The target is pteridine reductase from Legionella.

Target sequence: MQSDNKIALVTGGAKRVGRSIVEKLAQNGYDVVINHHASDEQSQEVKQLVEQFGRRCLVVKADIQSPQAVHDMFLAIQQYFGRIDLLVNSASLYVSHSFPCDDFQPLYDSFGVAVYGSLYCANEAAKIMLPQGNGAIINIIDLFAFYPCKNMMFHGISKAALASLTQYLAVELGPTIRVNAIAPGPVLPPEQYSAERQIKSAERTLLKRWGKPEDVANAVLYLAEAEYVTGDIIFVDGGSHINIVEH

Starting minibinder sequence: SPIEEIMELGRRAFNTNDDDEMYALLDQAHDVVDDMKANGDDPDDIEEAEELVWATVFLVGLN

Co-folded model of the target and the binder:
């Protein structure tokens, strides 16, 4: 039964923070499209969970670095649901490297997913959202967009570019479509951390504890409904980005 | 080097679909730093490795 016609696409929605975003949206009246590149089993598990909440779920395997794959994914969304109300660009790669380096492939990979893939998805989403007269886009960045760390430059500058893209999309697509970003901090502690290690690693935050993936998912839900918020970046990091003593 | 070892552990942890393997690899990254401390390595090198482990654990956990 289709009692709520709000539809969300979450890229990278099969695991960890992306999975928590999908779960929160399904619990709050969204039918969900899960995009993944190489997480077949995990995405089927999340699909079953979404359906247990009484919501419809479409799983689409697509490499968002390909504009054609993204186009085809949005054709499938249009055929299956006929609308899209929310795009969450959560797909990302982890890359690390030495600098100087001999191989720039990690740079191209990081930009390909975080920047180009998010842009291709936003472009296709906007083609549907503009005639609808409504829509929201949320880009998941992180602290390294603003706070450099050695060996993470390629990742960090791709996230900085995504932060800038968020603002450009907000300008381009307003008033119809709102576009915001979330910069998570430490929100998934390893389960095997001793109490001592959890305390030490949390010293980087002002709240002196790790967050949870649900903290990011709650911010997604807020931004999806926040009709007077666009072009903004919300830090969900326990204050870690302004803890001057640790940085 | 310790830095290269931490980066490799992070790449493996990010790419696995096995949560137990991911946690074990991240724990090994912490062990690299613990070994540096136990060996009396240069404090600046230890600090660099600590920053990298923190960043690695944080980013792997987001995905």
């Amino acid at each position: 039964m289709q009692s709520d016609n709000k539809i969300a696409l979450v890229t990278g929605g099969a695991k960890r923070v992306g999975r928590s975003i999908v779960e929160k949206l399904a619990q709050n009246g969204y039918d969900v499209v899960i995009n993944h590149h190489a997480s077949d089993e995990q995405s089927q598990e999340v699909k079953q969970l979404v359906e247990q909440f009484g919501r419809r779920c479409l799983v689409v395997k697509a490499d968002i670095q390909s504009p054609q794959a993204v186009h085809d994914m949005f054709l499938a969304i249009q055929q299956y649901f006929g609308r899209i109300d929310l795009l969450v660009n959560s797909a990302s790669l982890y890359v690390s490297h030495s600098f100087p380096c001999d191989d720039f492939q990690p740079l191209y990979d990081s930009f390909g997913v975080a920047v180009y893939g998010s842009l291709y998805c936003a472009n296709e989403a906007a083609k549907i959202m503009l005639p609808q007269g409504n829509g929201a886009i949320i880009n998941i960045i992180d602290l390294f967009a603003f706070y450099p760390c050695k060996n993470m430059m390629f990742h960090g500058i791709s996230k900085a570019a995504l932060a800038s893209l968020t603002q450009y999309l907000a300008v381009e697509l307003g008033p119809t479509i709102r576009v915001n970003a979330i910069a998570p901090g430490p929100v998934l502690p390893p389960e095997q951390y001793s109490a001592e290690r959890q305390i030490k690693s949390a010293e980087r935050t002002l709240l002196k504890r790790w967050g949870k993936p649900e903290d990011v998912a709650n911010a997604v839900l807020y931004l999806a409904e926040a009709e007077y918020v666009t072009g903004d970046i919300i830090f969900v990091d326990g204050g870690s980005h302004i803890n001057i003593v640790e940085h | 080097s310790p830095i290269e070892e931490i980066m490799e552990l992070g790449r493996r942890a990010f790419n696995t679909n096995d949560d137990d393997e991911m946690y074990a690899l991240l724990d090994q990254a912490h062990d690299v730093v613990d070994d540096m401390k136990a060996n009396g390595d240069d404090p600046d090198d230890i600090e660099e490795a600590e920053e990298l482990v923190w960043a690695t654990v944080f980013l792997v956990g987001l995905n």

All structures and binding effects described here are computed predictions rather than measurements.

What happens when the binder receives Leu26His and Leu59His? Leu26 has no consistent partner, while Leu59, in the third helix, rests against the target's Tyr94, Asp142, Phe144, Met152 and His155. The mutant is expected to be a weaker binder than the starting design, which remains the parent. His26 also finds no partner, His59 loses Asp142 and Phe144, and the binder's Thr56 no longer hydrogen-bonds to Tyr94. A polar ring may suit this largely hydrophobic pocket poorly.

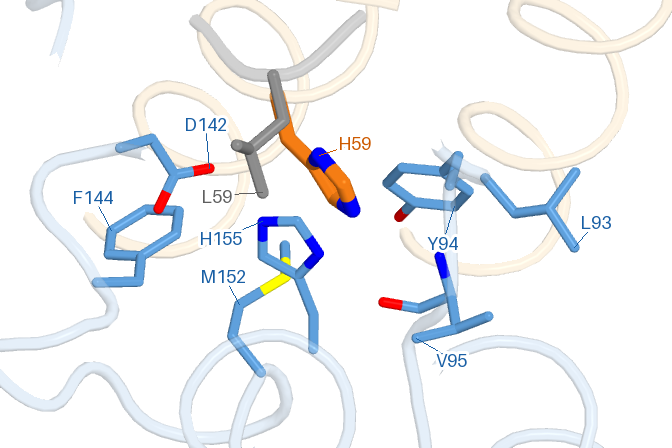
Leu59His near the target's Tyr94, Phe144, Met152 and His155, with the old side chain gray, the new one orange and target residues blue. Dashes in these pictures mark polar contacts in a single prediction; the text follows the consensus of the predictions, so the two can differ.

How does Leu59Val fare together with Leu62Phe? Leu59 occupies that same pocket, and Leu62 lies against the target's Pro184. Predicted binding is about unchanged, so the parent stays. Val59 keeps its neighbors except Asp142, and Phe62 adds the target's Val17 and Ile140. Both positions appear to tolerate these nonpolar replacements, though opposing effects could be canceling.

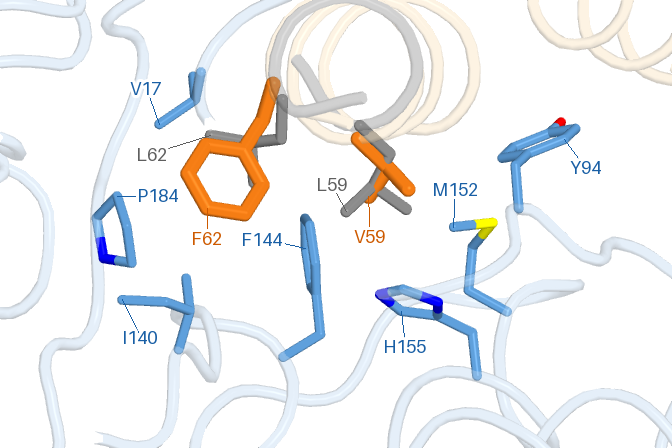
Leu59Val and Leu62Phe with the target's Val17, Tyr94, Phe144 and Pro184.

What about Phe58Val with Leu59Ile? Phe58 touches the target's Leu143, Phe144, Gly185 and Pro186, next to the Leu59 pocket. This pair is predicted to strengthen binding, and the mutant becomes the parent. Val58 gives up Leu143 and Ile59 gives up Asp142, while the binder's Met22 and Leu52 reach the target's Leu188 and Met152, respectively. Compact, branched side chains may let the helix settle better, but neither mutation can be credited alone.

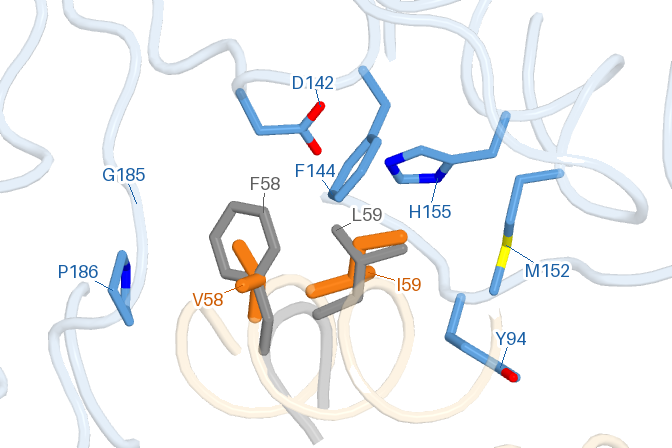
Phe58Val and Leu59Ile beside the target's Tyr94, Phe144, Met152 and Pro186.

What do Phe14Leu and Leu26Asn do? Phe14, in the first helix, leans on the target's Leu93 and Tyr94 and forms a backbone hydrogen bond to Arg16; Leu26 only grazes the target's Tyr193. The mutant underperforms by a wide margin in silico and is dropped. Leu14 still meets Leu93 and Tyr94 but loses the hydrogen bond, and Asn26 has no lasting contact. Position 14 may prefer a flat ring, or asparagine, a poor helix former, may unsettle the second helix.

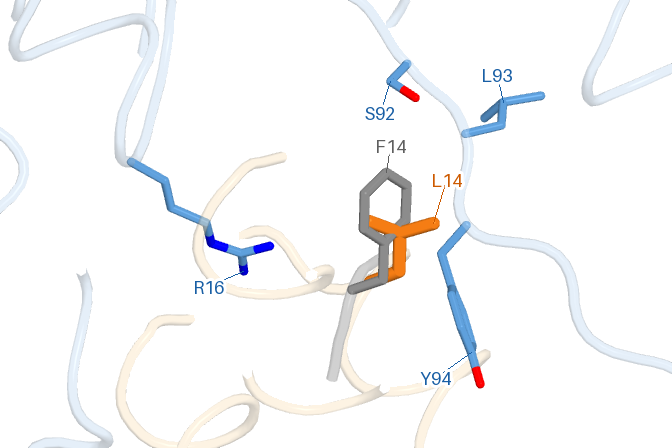
Phe14Leu near the target's Arg16, Leu93 and Tyr94.

How does the complex respond to Asp19Phe and Ala55Leu? Asp19 just brushes the target's Arg16, and Ala55 sits against its Phe144, Cys149 and Met152. The mutations are predicted to destabilize the complex greatly, and neither is kept. Both new residues have the same neighbors as before, so the contacts explain little, although the binder's Thr16 loses a backbone hydrogen bond to the target's Lys15. Leucine may crowd a space sized for alanine, and Phe19 removes a negative charge near an arginine.

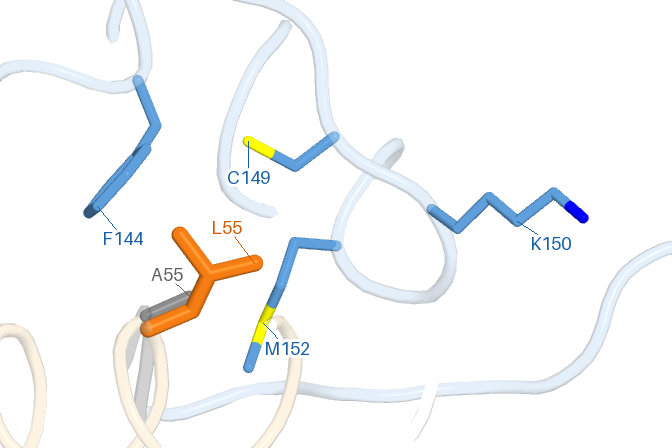
Ala55Leu beside the target's Phe144, Cys149 and Met152.

What follows from Tyr23Phe, Val58Lys and Ile59Leu? Tyr23 lies along the target's Pro190, Glu191 and Gln192. Val58 touches its Phe144, Gly185 and Pro186, and Ile59 its Tyr94, Phe144, Met152 and His155. This combination is predicted to diminish binding sharply, leaving the parent in place. Phe23 retains only Pro190, Leu59 keeps the pocket contacts, and Lys58 forms a salt bridge with the target's Asp142. That bridge may not repay the cost of removing water from a charge in nonpolar surroundings.

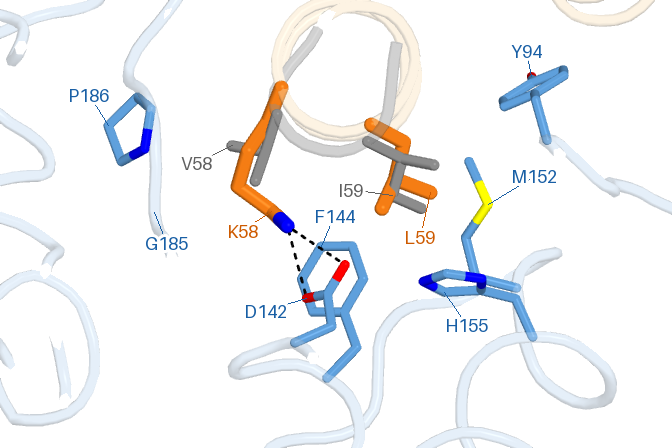
Val58Lys and Ile59Leu among the target's Tyr94, Asp142, Phe144 and Met152.

Where do Val57Phe and Leu62Ile lead? Val57 contacts the target's Trp210, and Leu62 its Asp142 and Pro184. The mutant performs about like the parent in silico and is not carried forward. Phe57 extends to the target's Leu188, Pro190 and Tyr193, but Ile62 loses Asp142 and the binder's Tyr23 loses Pro190. The new ring may simply take over surface that was already covered.

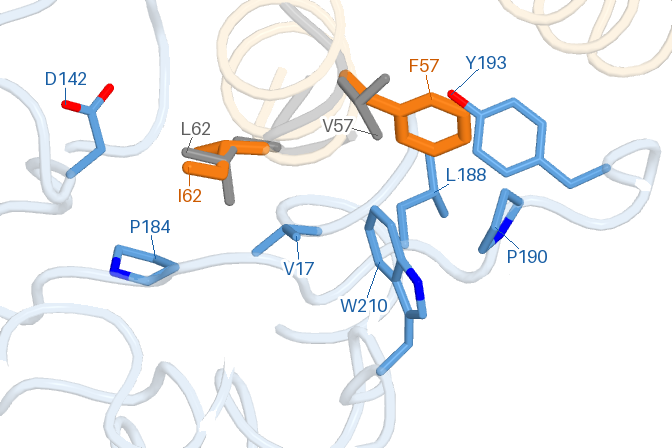
Val57Phe and Leu62Ile with the target's Pro184, Pro190, Tyr193 and Trp210.

What is the effect of Leu26Ile and Glu51Gln? Leu26 is in marginal contact with the target's Tyr193, and Glu51 forms a salt bridge with its Arg204. Predicted binding hardly moves, and the parent is retained. Ile26 reaches the target's Pro190, Gln51 only skims Arg204, and the binder's Tyr23 and Asp27 gain hydrogen bonds to the target's Gln192. Either the salt bridge contributes little or these gains offset its loss.

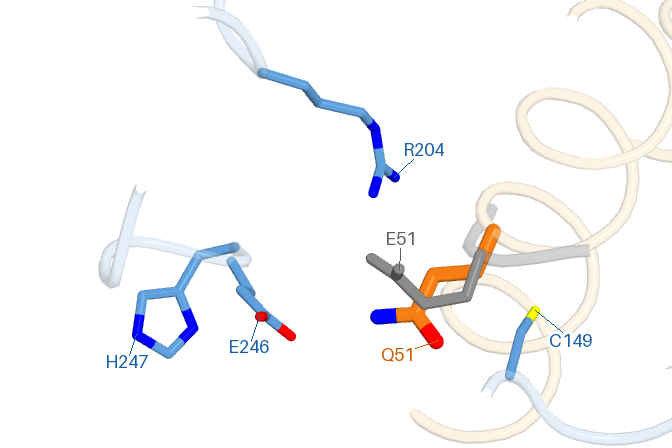
Glu51Gln near the target's Cys149, Arg204 and Glu246.

What comes of Thr16Tyr with Asn63Asp? The binder's Thr16, in a loop, makes backbone hydrogen bonds to the target's Lys15 and Arg16, and its terminal Asn63 touches the target's Ser92. The pair is predicted to weaken binding and is set aside. Tyr16 loses those hydrogen bonds, while Asp63 makes only faint contacts and forms no salt bridge with the nearby Lys15 or Arg16. A disturbed loop or an unpaired charge could be responsible.

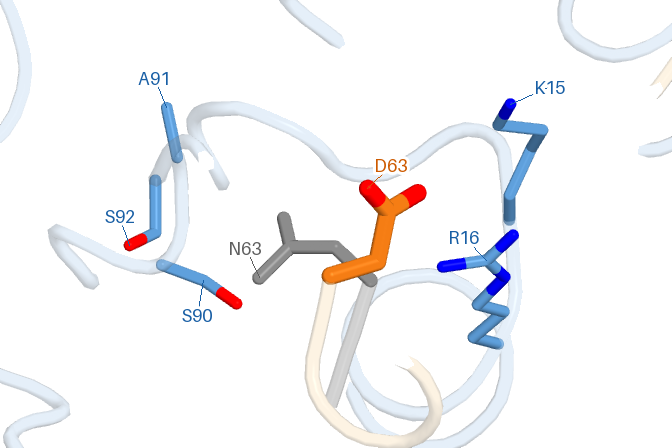
Asn63Asp near the target's Lys15, Arg16, Ser90 and Ser92.

How do Arg11Lys, Thr56Val and Ile59Phe work together? All three original residues touch the target's Tyr94, Thr56 with a hydrogen bond, and Ile59 also meets Phe144, Met152 and His155. The mutant underperforms in silico, so the parent stands. Lys11 still touches Tyr94, but Val56 has no hydroxyl to bond with it, and Phe59 trades Phe144 for the target's Leu93. The missing bond and an oversized ring are both plausible causes.

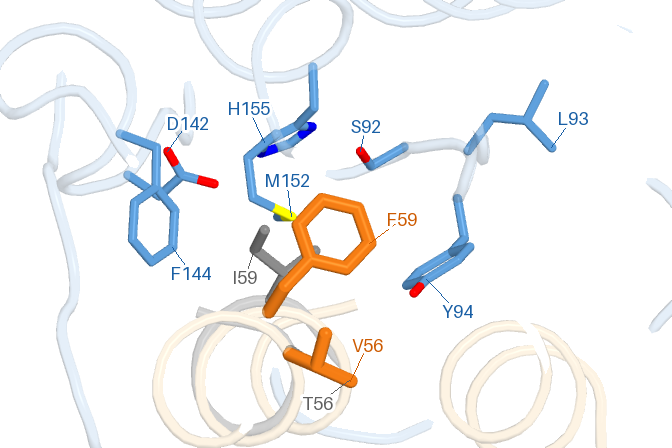
Thr56Val and Ile59Phe around the target's Leu93, Tyr94, Phe144 and Met152.

What if Thr16Ile, Tyr23Lys and Asn63Asp are combined? In the parent, Thr16 bonds through its backbone to the target's Lys15 and Arg16, Tyr23 covers the target's Pro190 to Gln192, and Asn63 meets its Ser92. A weaker binder is expected, and the mutations are discarded. Ile16 bonds only to Arg16, Lys23 touches only Gln192, and Asp63 again makes little contact. Losing the ring against Pro190 may hurt, as may the changes at positions 16 and 63.

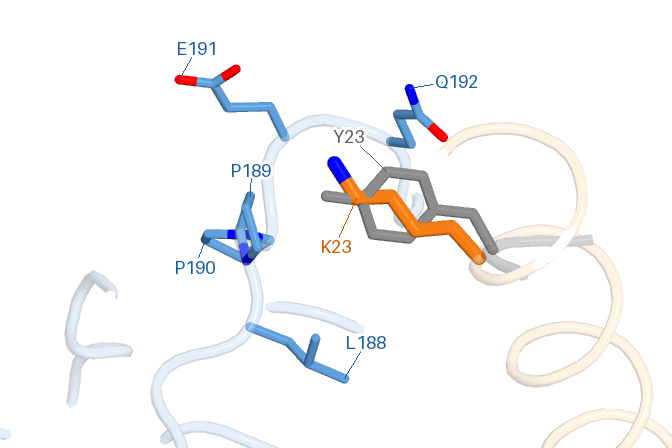
Tyr23Lys beside the target's Pro190, Glu191 and Gln192.

What do Met7Gln, Phe14His and Gly61Gln bring? Met7 rests on the target's Ser96 and His97, and Phe14 on its Leu93 and Tyr94. Gly61 scarcely reaches the target's Arg16, Val17 and Leu188. These mutations are predicted to boost binding, and all three pass into the new parent. Gln7 hydrogen-bonds to Ser96, and His14 keeps the ring contacts while adding a backbone bond to the target's Lys15. Gln61 lies against Leu188, pairs backbone to backbone with Val17, and hydrogen-bonds to the target's main chain at Gly185, Val187 and Leu188. Filling that gap with a well-paired amide probably helps, though its share is not isolated.

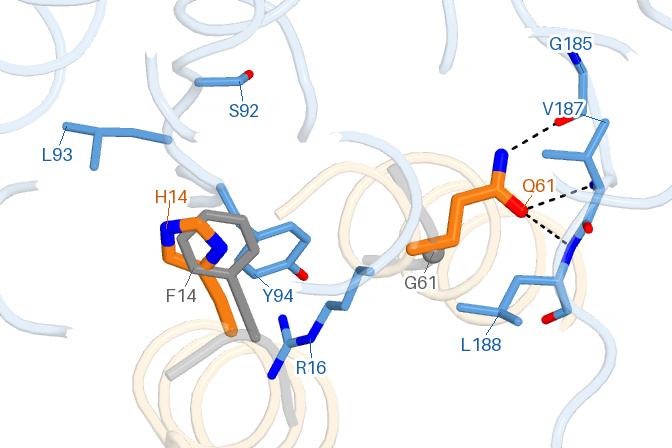
Phe14His and Gly61Gln with the target's Leu93, Tyr94, Gly185, Val187 and Leu188.

How do Ala13Ile, Ile59Leu and Gln61Asn compare with the parent? Ala13 makes a backbone hydrogen bond to the target's Arg16, Ile59 fills the pocket by its Tyr94 and Phe144, and Gln61 bonds to its Val17, Gly185, Val187 and Leu188. The mutant is expected to be a much weaker binder and is not adopted. Ile13 keeps its bond and Leu59 adds the target's Asp142, but Asn61 loses the hydrogen bonds to Val17 and Val187. Asparagine may be too short to hold this arrangement, although Ile59Leu also featured in an earlier large predicted loss.

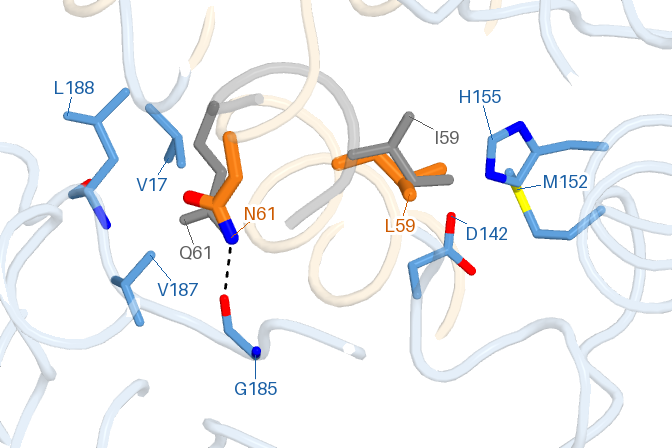
Ile59Leu and Gln61Asn near the target's Val17, Met152, Val187 and Leu188.

What happens with Arg11Lys and Tyr23Phe as a pair? Arg11 now only grazes the target's Tyr94, and Tyr23 lies along its Pro190, Glu191 and Gln192. The mutant outperforms the parent in silico and replaces it. Lys11 remains peripheral, while Phe23 exchanges Glu191 for the target's hydrophobic Leu188, which may suit a ring without a hydroxyl. Each mutation appeared earlier in a mutant that fared worse, so their effects likely depend on context or were masked by accompanying changes.

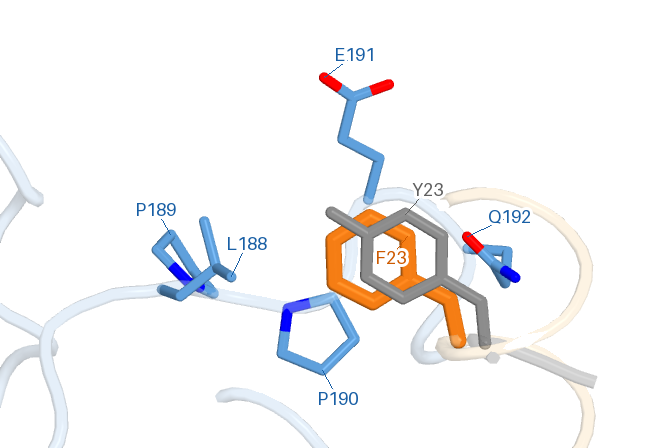
Tyr23Phe beside the target's Leu188, Pro190 and Gln192.

What results from His14Tyr, Leu52Gln and Trp54Gln? His14 touches the target's Leu93 and Tyr94 and hydrogen-bonds to Arg16 and Tyr94. Leu52 contacts the target's Asn151 and Met152, and Trp54 its Phe144, Pro186 and Arg204. The trio is predicted to weaken binding substantially, so the parent is kept. Tyr14 swaps its hydrogen bonds for one to the target's Ser92 backbone. Gln52 bonds to Asn151 and Gln54 to the target's Ser201 backbone, but both lose their packing. These polar links probably cannot replace the buried hydrophobic surface.

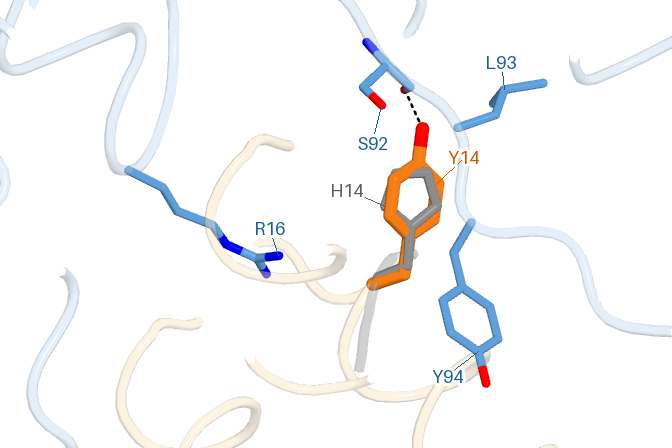
His14Tyr near the target's Arg16, Ser92, Leu93 and Tyr94.

The best design overall carries Met7Gln, Arg11Lys, Phe14His, Tyr23Phe, Phe58Val, Leu59Ile and Gly61Gln. It has a confidently modelled interface and is expected to be a much stronger binder than the starting design.

Final sequence: SPIEEIQELGKRAHNTNDDDEMFALLDQAHDVVDDMKANGDDPDDIEEAEELVWATVVIVQLN

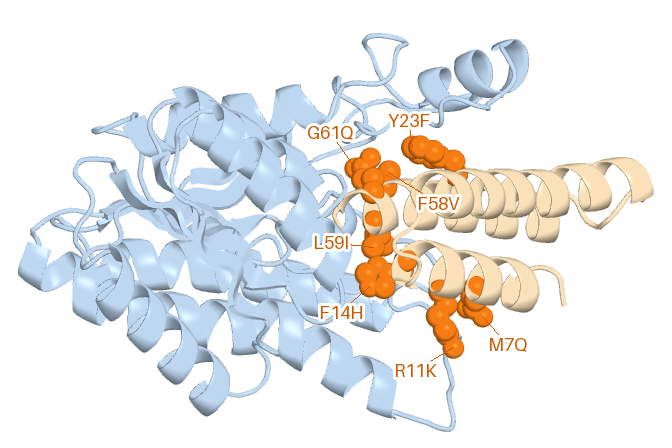
The whole final complex, with the target pale blue, the binder pale orange and side chains that differ from the start as orange spheres.

What does this target want from a binder? Bearing in mind that mutations were always tested in groups, the predictions favor a hydrophobic third helix against the target's Tyr94, Phe144 and Met152. That means leucine at binder position 52, tryptophan at 54, a small alanine at 55, and compact valine and isoleucine at 58 and 59. Phenylalanine at 23 suits the target's Leu188 and Pro190.

Around this core, the predictions favor hydrogen bonds from the binder's Gln7 to Ser96, from His14 and Thr56 to Tyr94, and from Gln61 to the target backbone around Val187. The binder's Thr16 and neutral Asn63 are best retained, and acidic residues at 27, 31 and 34 complement the target's Arg197. Changes to avoid are those that accompanied predicted losses: a charge at 58, rings or leucine at 59, bulk at 55, a shorter amide at 61, and polar replacements at 26, 52 or 54.